The target was a protein from Digenea containing a cullin neddylation domain, and the sequence used may represent just one domain of it. Its binding site spanned helices, strands and a loop, and the binder was a nanobody of 118 residues.

Target sequence: MPLTPENQVQSITVKESEPERQETRARADENRRYVIEATIVRVMKARKTLGHGQLVVEVIEQLKSRFVPTPVMIKQRIESLIEREFLARMEDDRRVYRYLA

Starting nanobody sequence: QVQLVESGGGLVQAGGSLRLSCAASRSIAGADFLGWYRQAPGKQRELVADISSRGDPKYADSVKGRFTIARDNAKNTAYLQMNSLKPEDTAVYYCNAYFEDLGGLDLWGQGTQVTVSS

Backbone model:
């Protein structure tokens, strides 16, 4: 019978591989983008028009118990929604958005 | 910290031209709008022109066809070419940079005086 050192660690430490960690992060990032967009649409549908700074504050306030989106993340989602014609910038004040859909 | 410095103001006769420059101490490539406001004595500050990060300009009706705005992100500079100047263009001109990445932050210059004599 081979002698095994008593303190030899035989526990299996399950670690995600680098590709698995990247895939998990990518799915979390995609979910965060979806949640931010849904929140922007909900706020804008209720408000009809809203300035950029006020929209950022409202989105953060609604999401802060789940995660805190950065202003950059919110801006990127706003621009995606503009490209897809859910929102537009007001012609007389490009710092204000209006709801389209 | 980021500072905006205006230059190119001065005294000019009506019908003349001036070119304003706004130099930033740091990158302004992330500014969603970069532009110029003006304030005459006893009046509220008003937009003169701004230009988006994509290069799309907007002008106040009172300056359309006379003023041209440009931005040079590589030099961190905005320019306002002011032609066919009128006495009513007399004001302090302020450079502004607006950052949506910072939650809607405005940065302002100290202002440069433009005086148009009749």
């Amino acid at each position: 019978m081979p002698l095994t050192p008593e303190n030899q660690v035989q526990s299996i430490t399950v670690k995600e591989s680098e590709p698995e960690r990247q895939e998990t992060r990518a799915r979390a990032d995609e979910n965060r983008r979806y949640v931010i967009e849904a929140t922007i649409v909900r706020v804008m549908k209720a408000r009809k028009t809203l300035g950029h700074g006020q929209l950022v504050v409202e989105v953060i306030e609604q999401l802060k118990s789940r995660f805190v989106p950065t202003p950059v993340m919110i801006k990127q989602r706003i621009e995606s929604l503009i490209e897809r014609e859910f929102l537009a910038r007001m012609e007389d004040d490009r710092r204000v958005y209006r709801y389209l859909a | 910290q980021v500072q905006l410095v205006e230059s190119g103001g001065g005294l000019v006769q009506a019908g003349g031209s001036l070119r304003l420059s706004c130099a930033a101490s740091r990158s302004i490539a992330g500014a969603d709008f970069l532009g110029w406001y003006r304030q005459a004595p006893g009046k509220q500050r008003e937009l003169v022109a701004d230009i988006s990060s994509r290069g799309d300009p907007k002008y106040a009706d009172s300056v359309k066809g006379r003023f041209t705005i440009a931005r040079d992100n590589a030099k961190n500079t905005a320019y306002l070419q002011m032609n066919s100047l009128k006495p009513e263009d007399t004001a302090v001109y302020y450079c502004n940079a607006y950052f949506e990445d910072l939650g809607g932050l405005d940065l302002w210059g100290q202002g440069t005086q433009v005086t148009v004599s009749s």

Residues are numbered sequentially along each chain, not by an antibody convention. Every structure and outcome here came from computation, and nothing was measured.

On the target, the helices supplied His52, Gly53, Val56, Pro71, Val72, Lys75 and Glu79, the strands supplied Arg89, Arg95 and Tyr97, and the loop ran from Glu91 to Arg94. Each candidate was built from the best design so far, called the reference, and compared with it.

The first candidate combined D32Y in CDR1 with N96E and E100W in CDR3, and the calculation strongly disfavored it. In the starting nanobody, Asp32 formed a salt bridge with target Lys75, Asn96 hydrogen-bonded to target Arg95, and Glu100 paired with target Arg89 and hydrogen-bonded to target Tyr97. The candidate could not be placed reliably on the target. Replacing two paired acids with aromatic rings was a plausible cause, although no edit could be blamed individually.

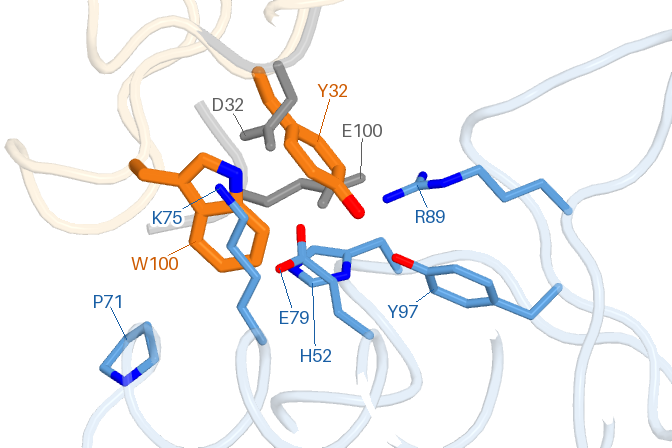
E100W and D32Y, overlaid on the reference pose near target Lys75, Arg89 and Tyr97, with old side chains in gray, new ones in orange and target residues in blue. In every panel, a dashed line is a polar contact in that particular model; the text counts only contacts that most of the models share.

The CDR3 edit D101A was favored by the calculation. Asp101 had rested against target Val72 and formed a salt bridge with target Lys75. Alanine kept only a packing contact with the lysine, but the binder's Glu100 took up the salt bridge. Another acid could evidently serve Lys75, and removing one of two adjacent carboxylates may have eased their repulsion. This candidate became the reference.

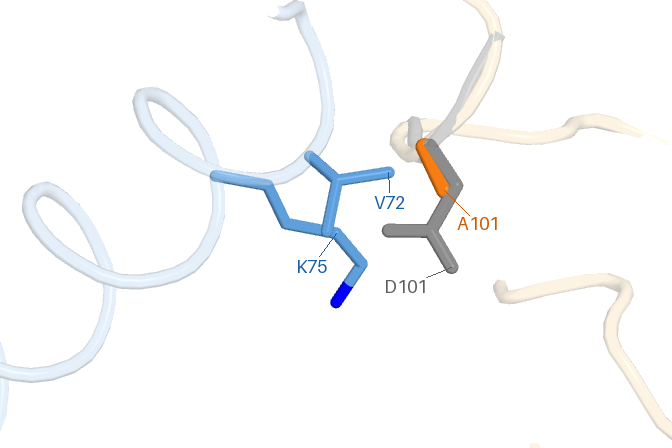
D101A beside target Val72 and Lys75.

Next came K58M in CDR2 with Y98H in CDR3, a pair the calculation favored. Methionine gave up the lysine's hydrogen bond to the backbone of target Glu91, lying instead against Glu91 and Arg94, while histidine kept the tyrosine's contact with target Arg95. The binder's Tyr37, Leu47 and Asp106 made new contacts with target Asp93, Asp92 and Arg95, respectively. However, binder Asn96 lost its hydrogen bond to Arg95, and Glu100 lost its bridge to Lys75 and its backbone bond to target His52. Removing a positive charge beside Arg94 may have helped, but the edits were not tested separately. Both were carried forward.

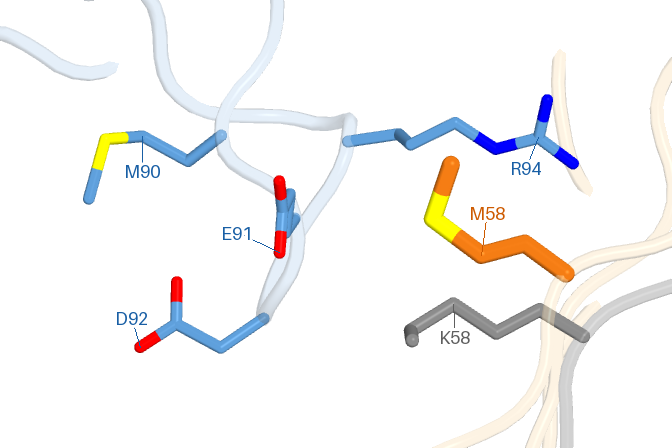
K58M next to target Glu91, Asp92 and Arg94.

Combining F33Y in CDR1 with E100L was heavily disfavored. The binder's Phe33 had lain against target Arg89 and Arg94, with Glu100 also engaging Arg89. The nanobody now adopted a different pose, with Tyr33 against target Ala38 and Arg42, and Leu100 among target Tyr34, Glu37, Ala38 and Phe86. These new contacts apparently did not make up for leaving the original ones.

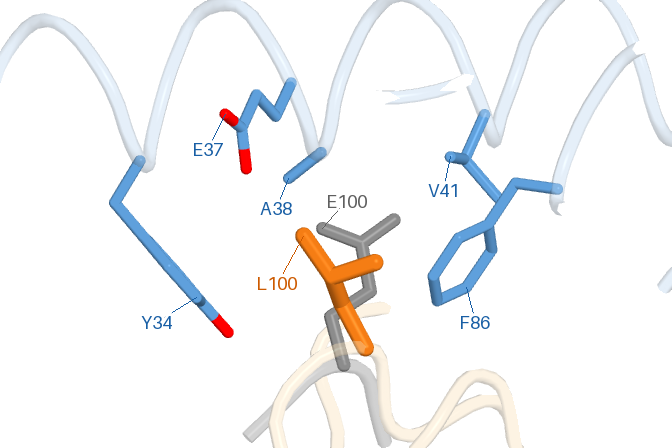
E100L, with the reference binder overlaid on the new pose, near target Tyr34, Glu37, Ala38 and Phe86.

F33Y alone was also strongly disfavored, and it yielded no dependable model of the complex. Tyrosine differs from phenylalanine by only a hydroxyl group, so the ring's position against target Arg89 and Arg94 may have left no room for that group, or no partner for it.

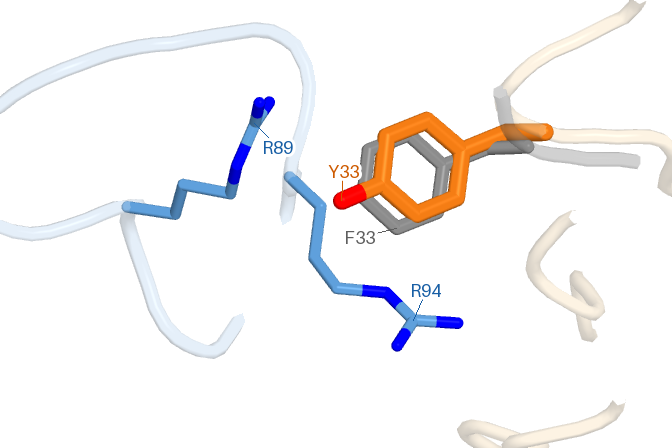
F33Y with target Arg89 and Arg94.

The calculation disfavored the CDR2 edit S52Y by a wide margin. The binder's Ser52 had only grazed target Arg94, and tyrosine made similarly faint contact with Arg94 and target Glu79. Elsewhere, binder Tyr37 stopped resting against target Arg95, while Glu100 regained its backbone bond to target His52. The bulky ring may have shifted the binder, but these small changes did not explain so large a penalty.

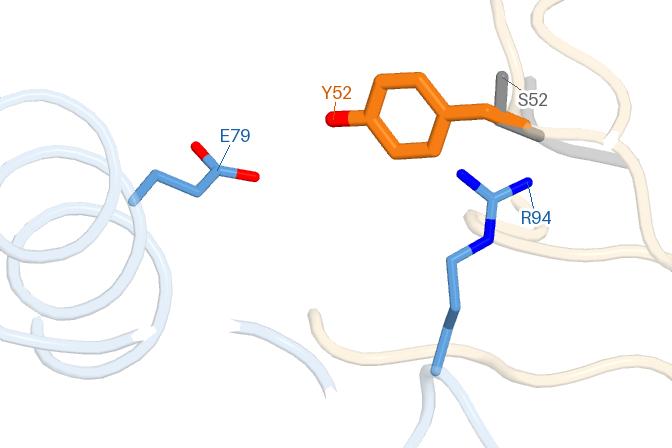
S52Y near target Glu79 and Arg94.

A candidate with three CDR2 edits, S52D, P57D and M58L, was favored. Binder positions 52 and 57 remained at the edge of target Arg94, and leucine kept the methionine's contact with that arginine while losing the one with target Glu91. No new salt bridge appeared. The added negative charge may have suited the basic surface at longer range, although the contacts did not show which edit mattered. The reference now included all three.

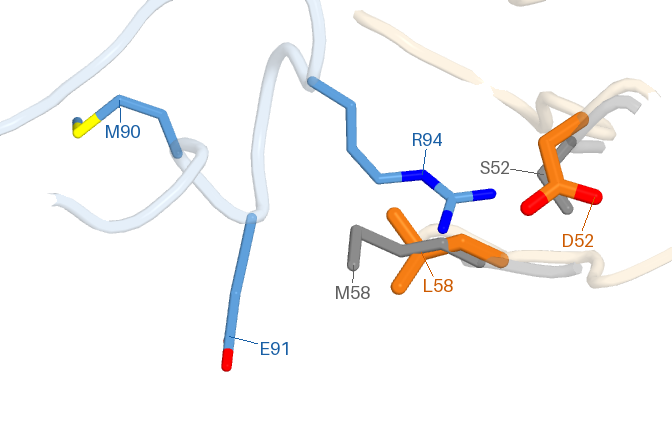
M58L and S52D around target Glu91 and Arg94.

D32Y, tried by itself, was strongly disfavored. The binder's Asp32 had bridged to target Lys75 despite lying near the like-charged target Glu79. Tyrosine removed that repulsion and lay against Lys75 and target Arg89, and binder Glu100 recovered its backbone bond to target His52. The salt bridge was lost, however, and it seemed to be worth more than all these gains.

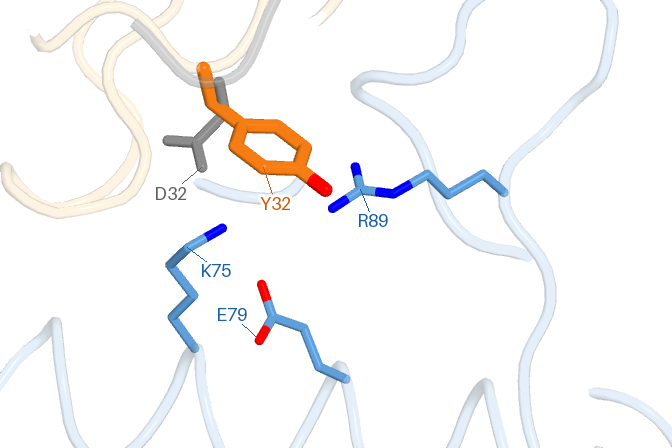
D32Y among target Lys75, Glu79 and Arg89.

With D57Y, L58M and the CDR3 edit L102E, the calculation showed no real preference, so the reference was kept. Binder position 57 still only brushed target Arg94, methionine lay against that arginine as leucine had, and position 102 stayed in marginal contact with target Pro71. These positions appeared tolerant, although opposing effects could have cancelled.

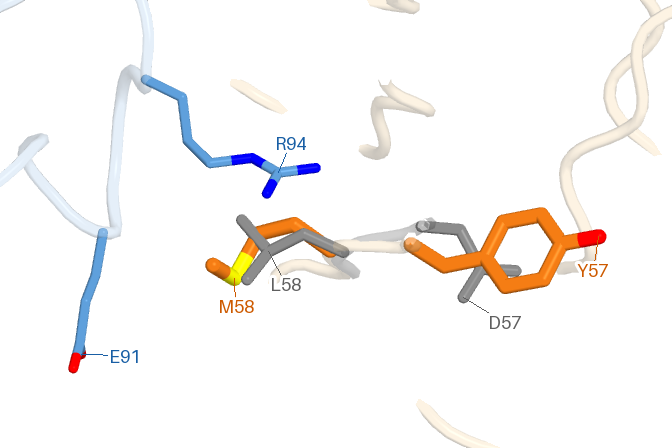
L58M and D57Y near target Glu91 and Arg94.

The set F33S, I51V and L102V was sharply disfavored, with the binder's placement left uncertain. Ile51 in CDR2 and Leu102 had made only glancing contact with target Arg94 and Pro71, respectively. The likeliest cause was therefore the loss of the Phe33 ring, whose flat face suited the target's arginine side chains, but this candidate did not isolate it.

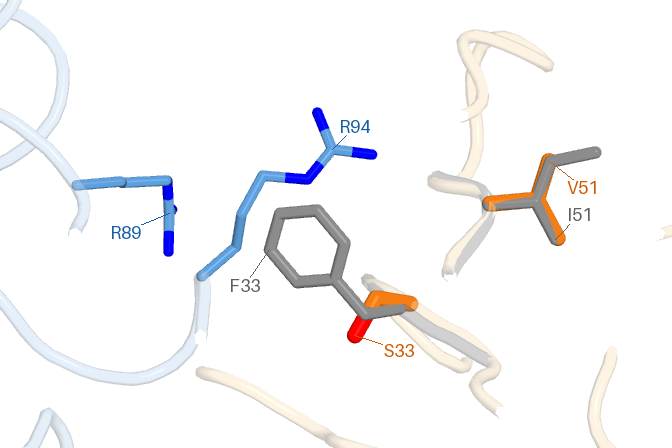
F33S and I51V, overlaid on the reference pose, with target Arg89 and Arg94.

Pairing D50G in CDR2 with E100D was strongly disfavored as well. The binder's Asp50 had formed a salt bridge with target Arg94, which glycine cannot do, and the second edit shortened the acid that reached target Arg89 and Tyr97. No trustworthy pose emerged to show which change mattered more.

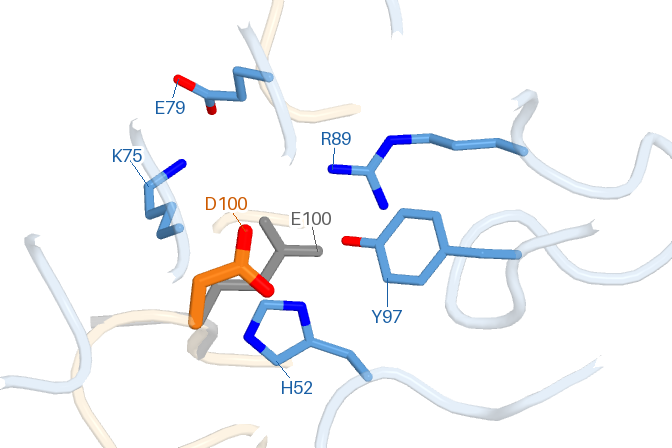
E100D, overlaid on the reference pose, near target His52, Arg89 and Tyr97.

On its own, E100D was still heavily disfavored. Aspartate kept the salt bridge with target Arg89 and the contacts with target His52 and Lys75, and its backbone formed a hydrogen bond to His52. Being one methylene shorter, however, it no longer hydrogen-bonded to target Tyr97. This suggested that the position needed the reach of glutamate as well as its charge.

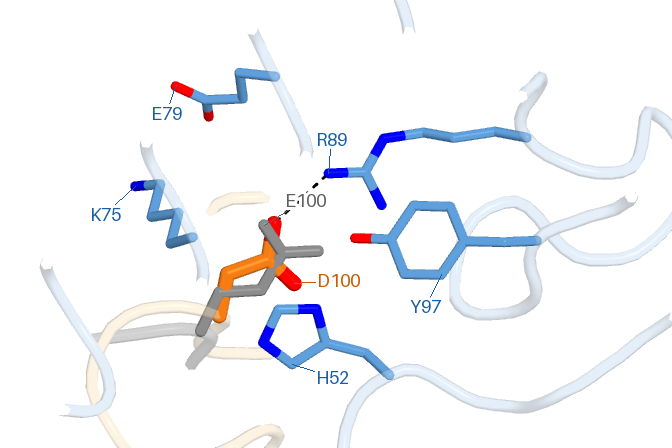
E100D among target His52, Lys75, Arg89 and Tyr97.

Two CDR3 edits, L102I and G104L, were disfavored together. The binder's Leu102 had skimmed target Pro71, and Gly104 had skimmed target His52 and Gly53. Neither replacement touched the target consistently, and binder Asp106 lost its packing against target Arg95. Glycine permits backbone angles that leucine resists, so the loop may have changed shape.

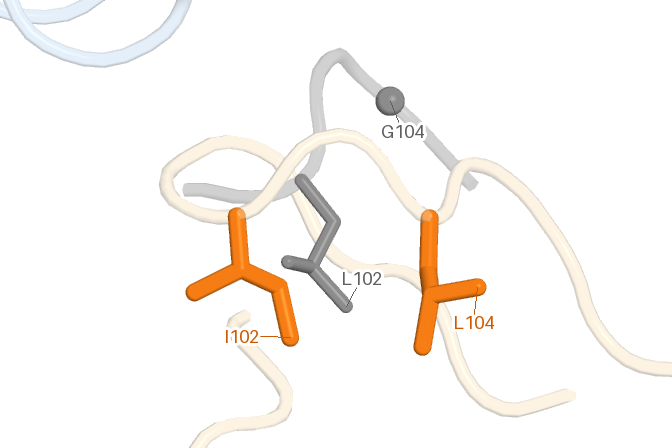
G104L and L102I, with the reference binder overlaid on the new pose and no target residue near enough to draw.

The calculation strongly disfavored D50S with D52G and could not settle on a pose. Both edits removed CDR2 acids near target Arg94. Asp50 had formed a salt bridge with it whereas Asp52 lay at the fringe, which made Asp50 the more probable loss.

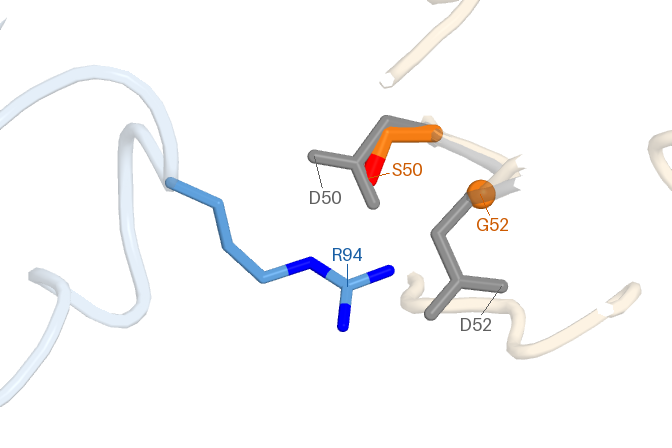
D50S and D52G, overlaid on the reference pose, beside target Arg94.

The single edit F33D was disfavored by a large margin, again without a reliable pose. An acid might seem a natural partner for target Arg89 and Arg94, but aspartate lacks the broad nonpolar face that the binder's Phe33 laid against them. Together with the tyrosine result, this implied a need for a ring of closely matched shape.

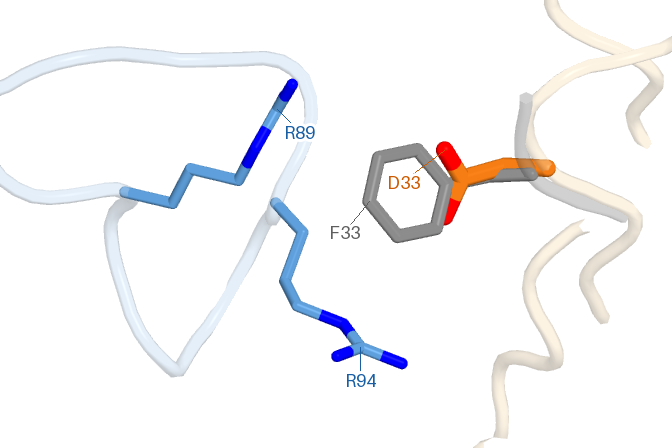
F33D, overlaid on the reference pose, with target Arg89 and Arg94.

E100L alone was strongly disfavored, and its position on the target was poorly defined. Leucine could neither pair with target Arg89 nor hydrogen-bond to target Tyr97. Escaping the repulsion from target Glu79 was apparently little compensation.

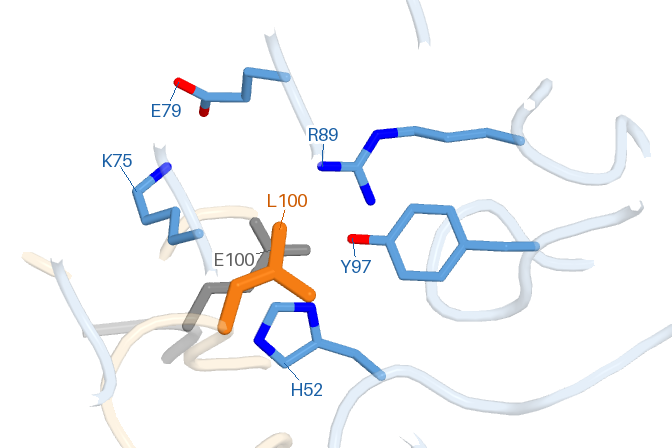
E100L, overlaid on the reference pose, near target Glu79, Arg89 and Tyr97.

Another candidate joined H98Y, E100L and A101D, and the calculation heavily disfavored it. Asp101 restored its salt bridge with target Lys75, while Tyr98 touched target Arg95 but lacked the histidine's contact with target His52. Leu100 stayed against His52 and Lys75 without the glutamate's bonds to target Arg89 and Tyr97. The binder's Phe33, Tyr37 and Leu47 also lost contact with target Arg89, Asp93 and Asp92, respectively. An acid next door thus did not appear to substitute for Glu100, though the edit at 98 may have contributed.

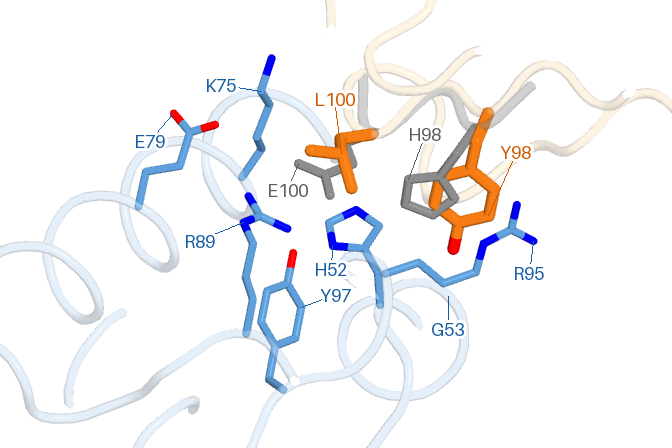
E100L and H98Y near target His52, Lys75, Arg89, Arg95 and Tyr97.

The CDR2 pair D50N and D56L was strongly disfavored. Both binder aspartates had formed salt bridges with target Arg94. Asn50 still hydrogen-bonded to it and Leu56 kept a hydrogen bond through its own backbone, but the bridges were gone, as was the contact of binder Trp108 with target Arg95. Neutral hydrogen bonds seemed a poor replacement for charge at this arginine.

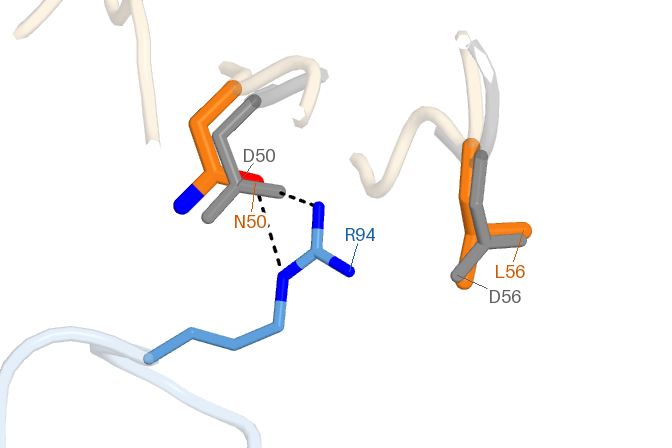
D56L and D50N beside target Arg94.

The combination F33N, D52S and H98F was heavily disfavored and gave no credible pose. It removed the binder's ring against target Arg89 and Arg94, a peripheral acid, and the histidine lying against target His52 and Arg95. The earlier edits at position 33 made asparagine the leading suspect, without clearing the other two.

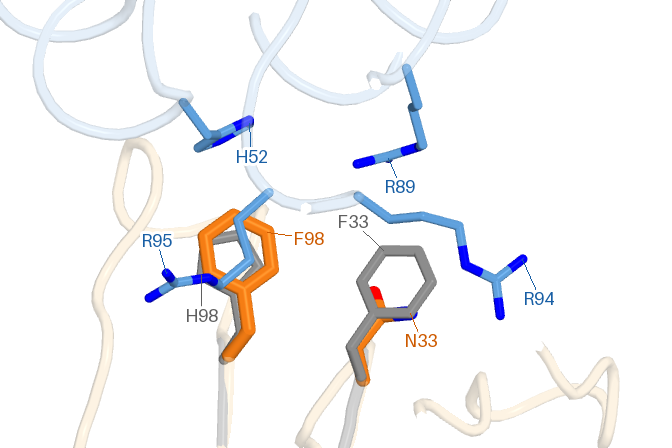
H98F and F33N, overlaid on the reference pose, near target His52, Arg89, Arg94 and Arg95.

The best design overall was the reference established by S52D, P57D and M58L. Relative to the starting nanobody it carried S52D, P57D, K58L, Y98H and D101A. The calculation strongly favored it over the start and predicted its interface with confidence.

Final nanobody sequence: QVQLVESGGGLVQAGGSLRLSCAASRSIAGADFLGWYRQAPGKQRELVADIDSRGDDLYADSVKGRFTIARDNAKNTAYLQMNSLKPEDTAVYYCNAHFEALGGLDLWGQGTQVTVSS

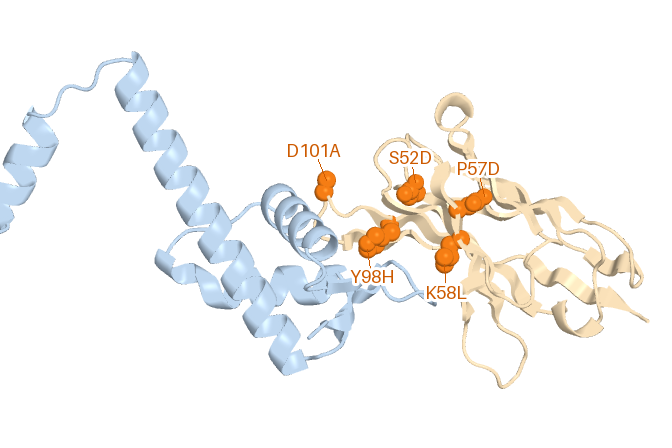
The final complex, with the target in pale blue, the binder in pale orange and side chains that differ from the start as orange spheres.

For this target, the predictions favored a binder that met the basic residues with well-placed acids: Asp32 at target Lys75, Asp50 and Asp56 at target Arg94, and Glu100 reaching both target Arg89 and Tyr97. They also favored phenylalanine at binder position 33, against Arg89 and Arg94, over every replacement tried. In the final model, the binder's Tyr37, His98, Asp106 and Trp108 surrounded target Arg95, while Tyr37 and Leu47 engaged the acidic part of the target loop. Alanine was preferred to aspartate at binder position 101, and leucine or methionine suited 58, although that position was never edited alone. Position 57 appeared permissive.

The changes to avoid, by the same predictions, were neutralizing the acids that held these salt bridges, shortening Glu100, altering Phe33 even by a hydroxyl, placing a bulky ring at binder position 52 and, less certainly, replacing Gly104.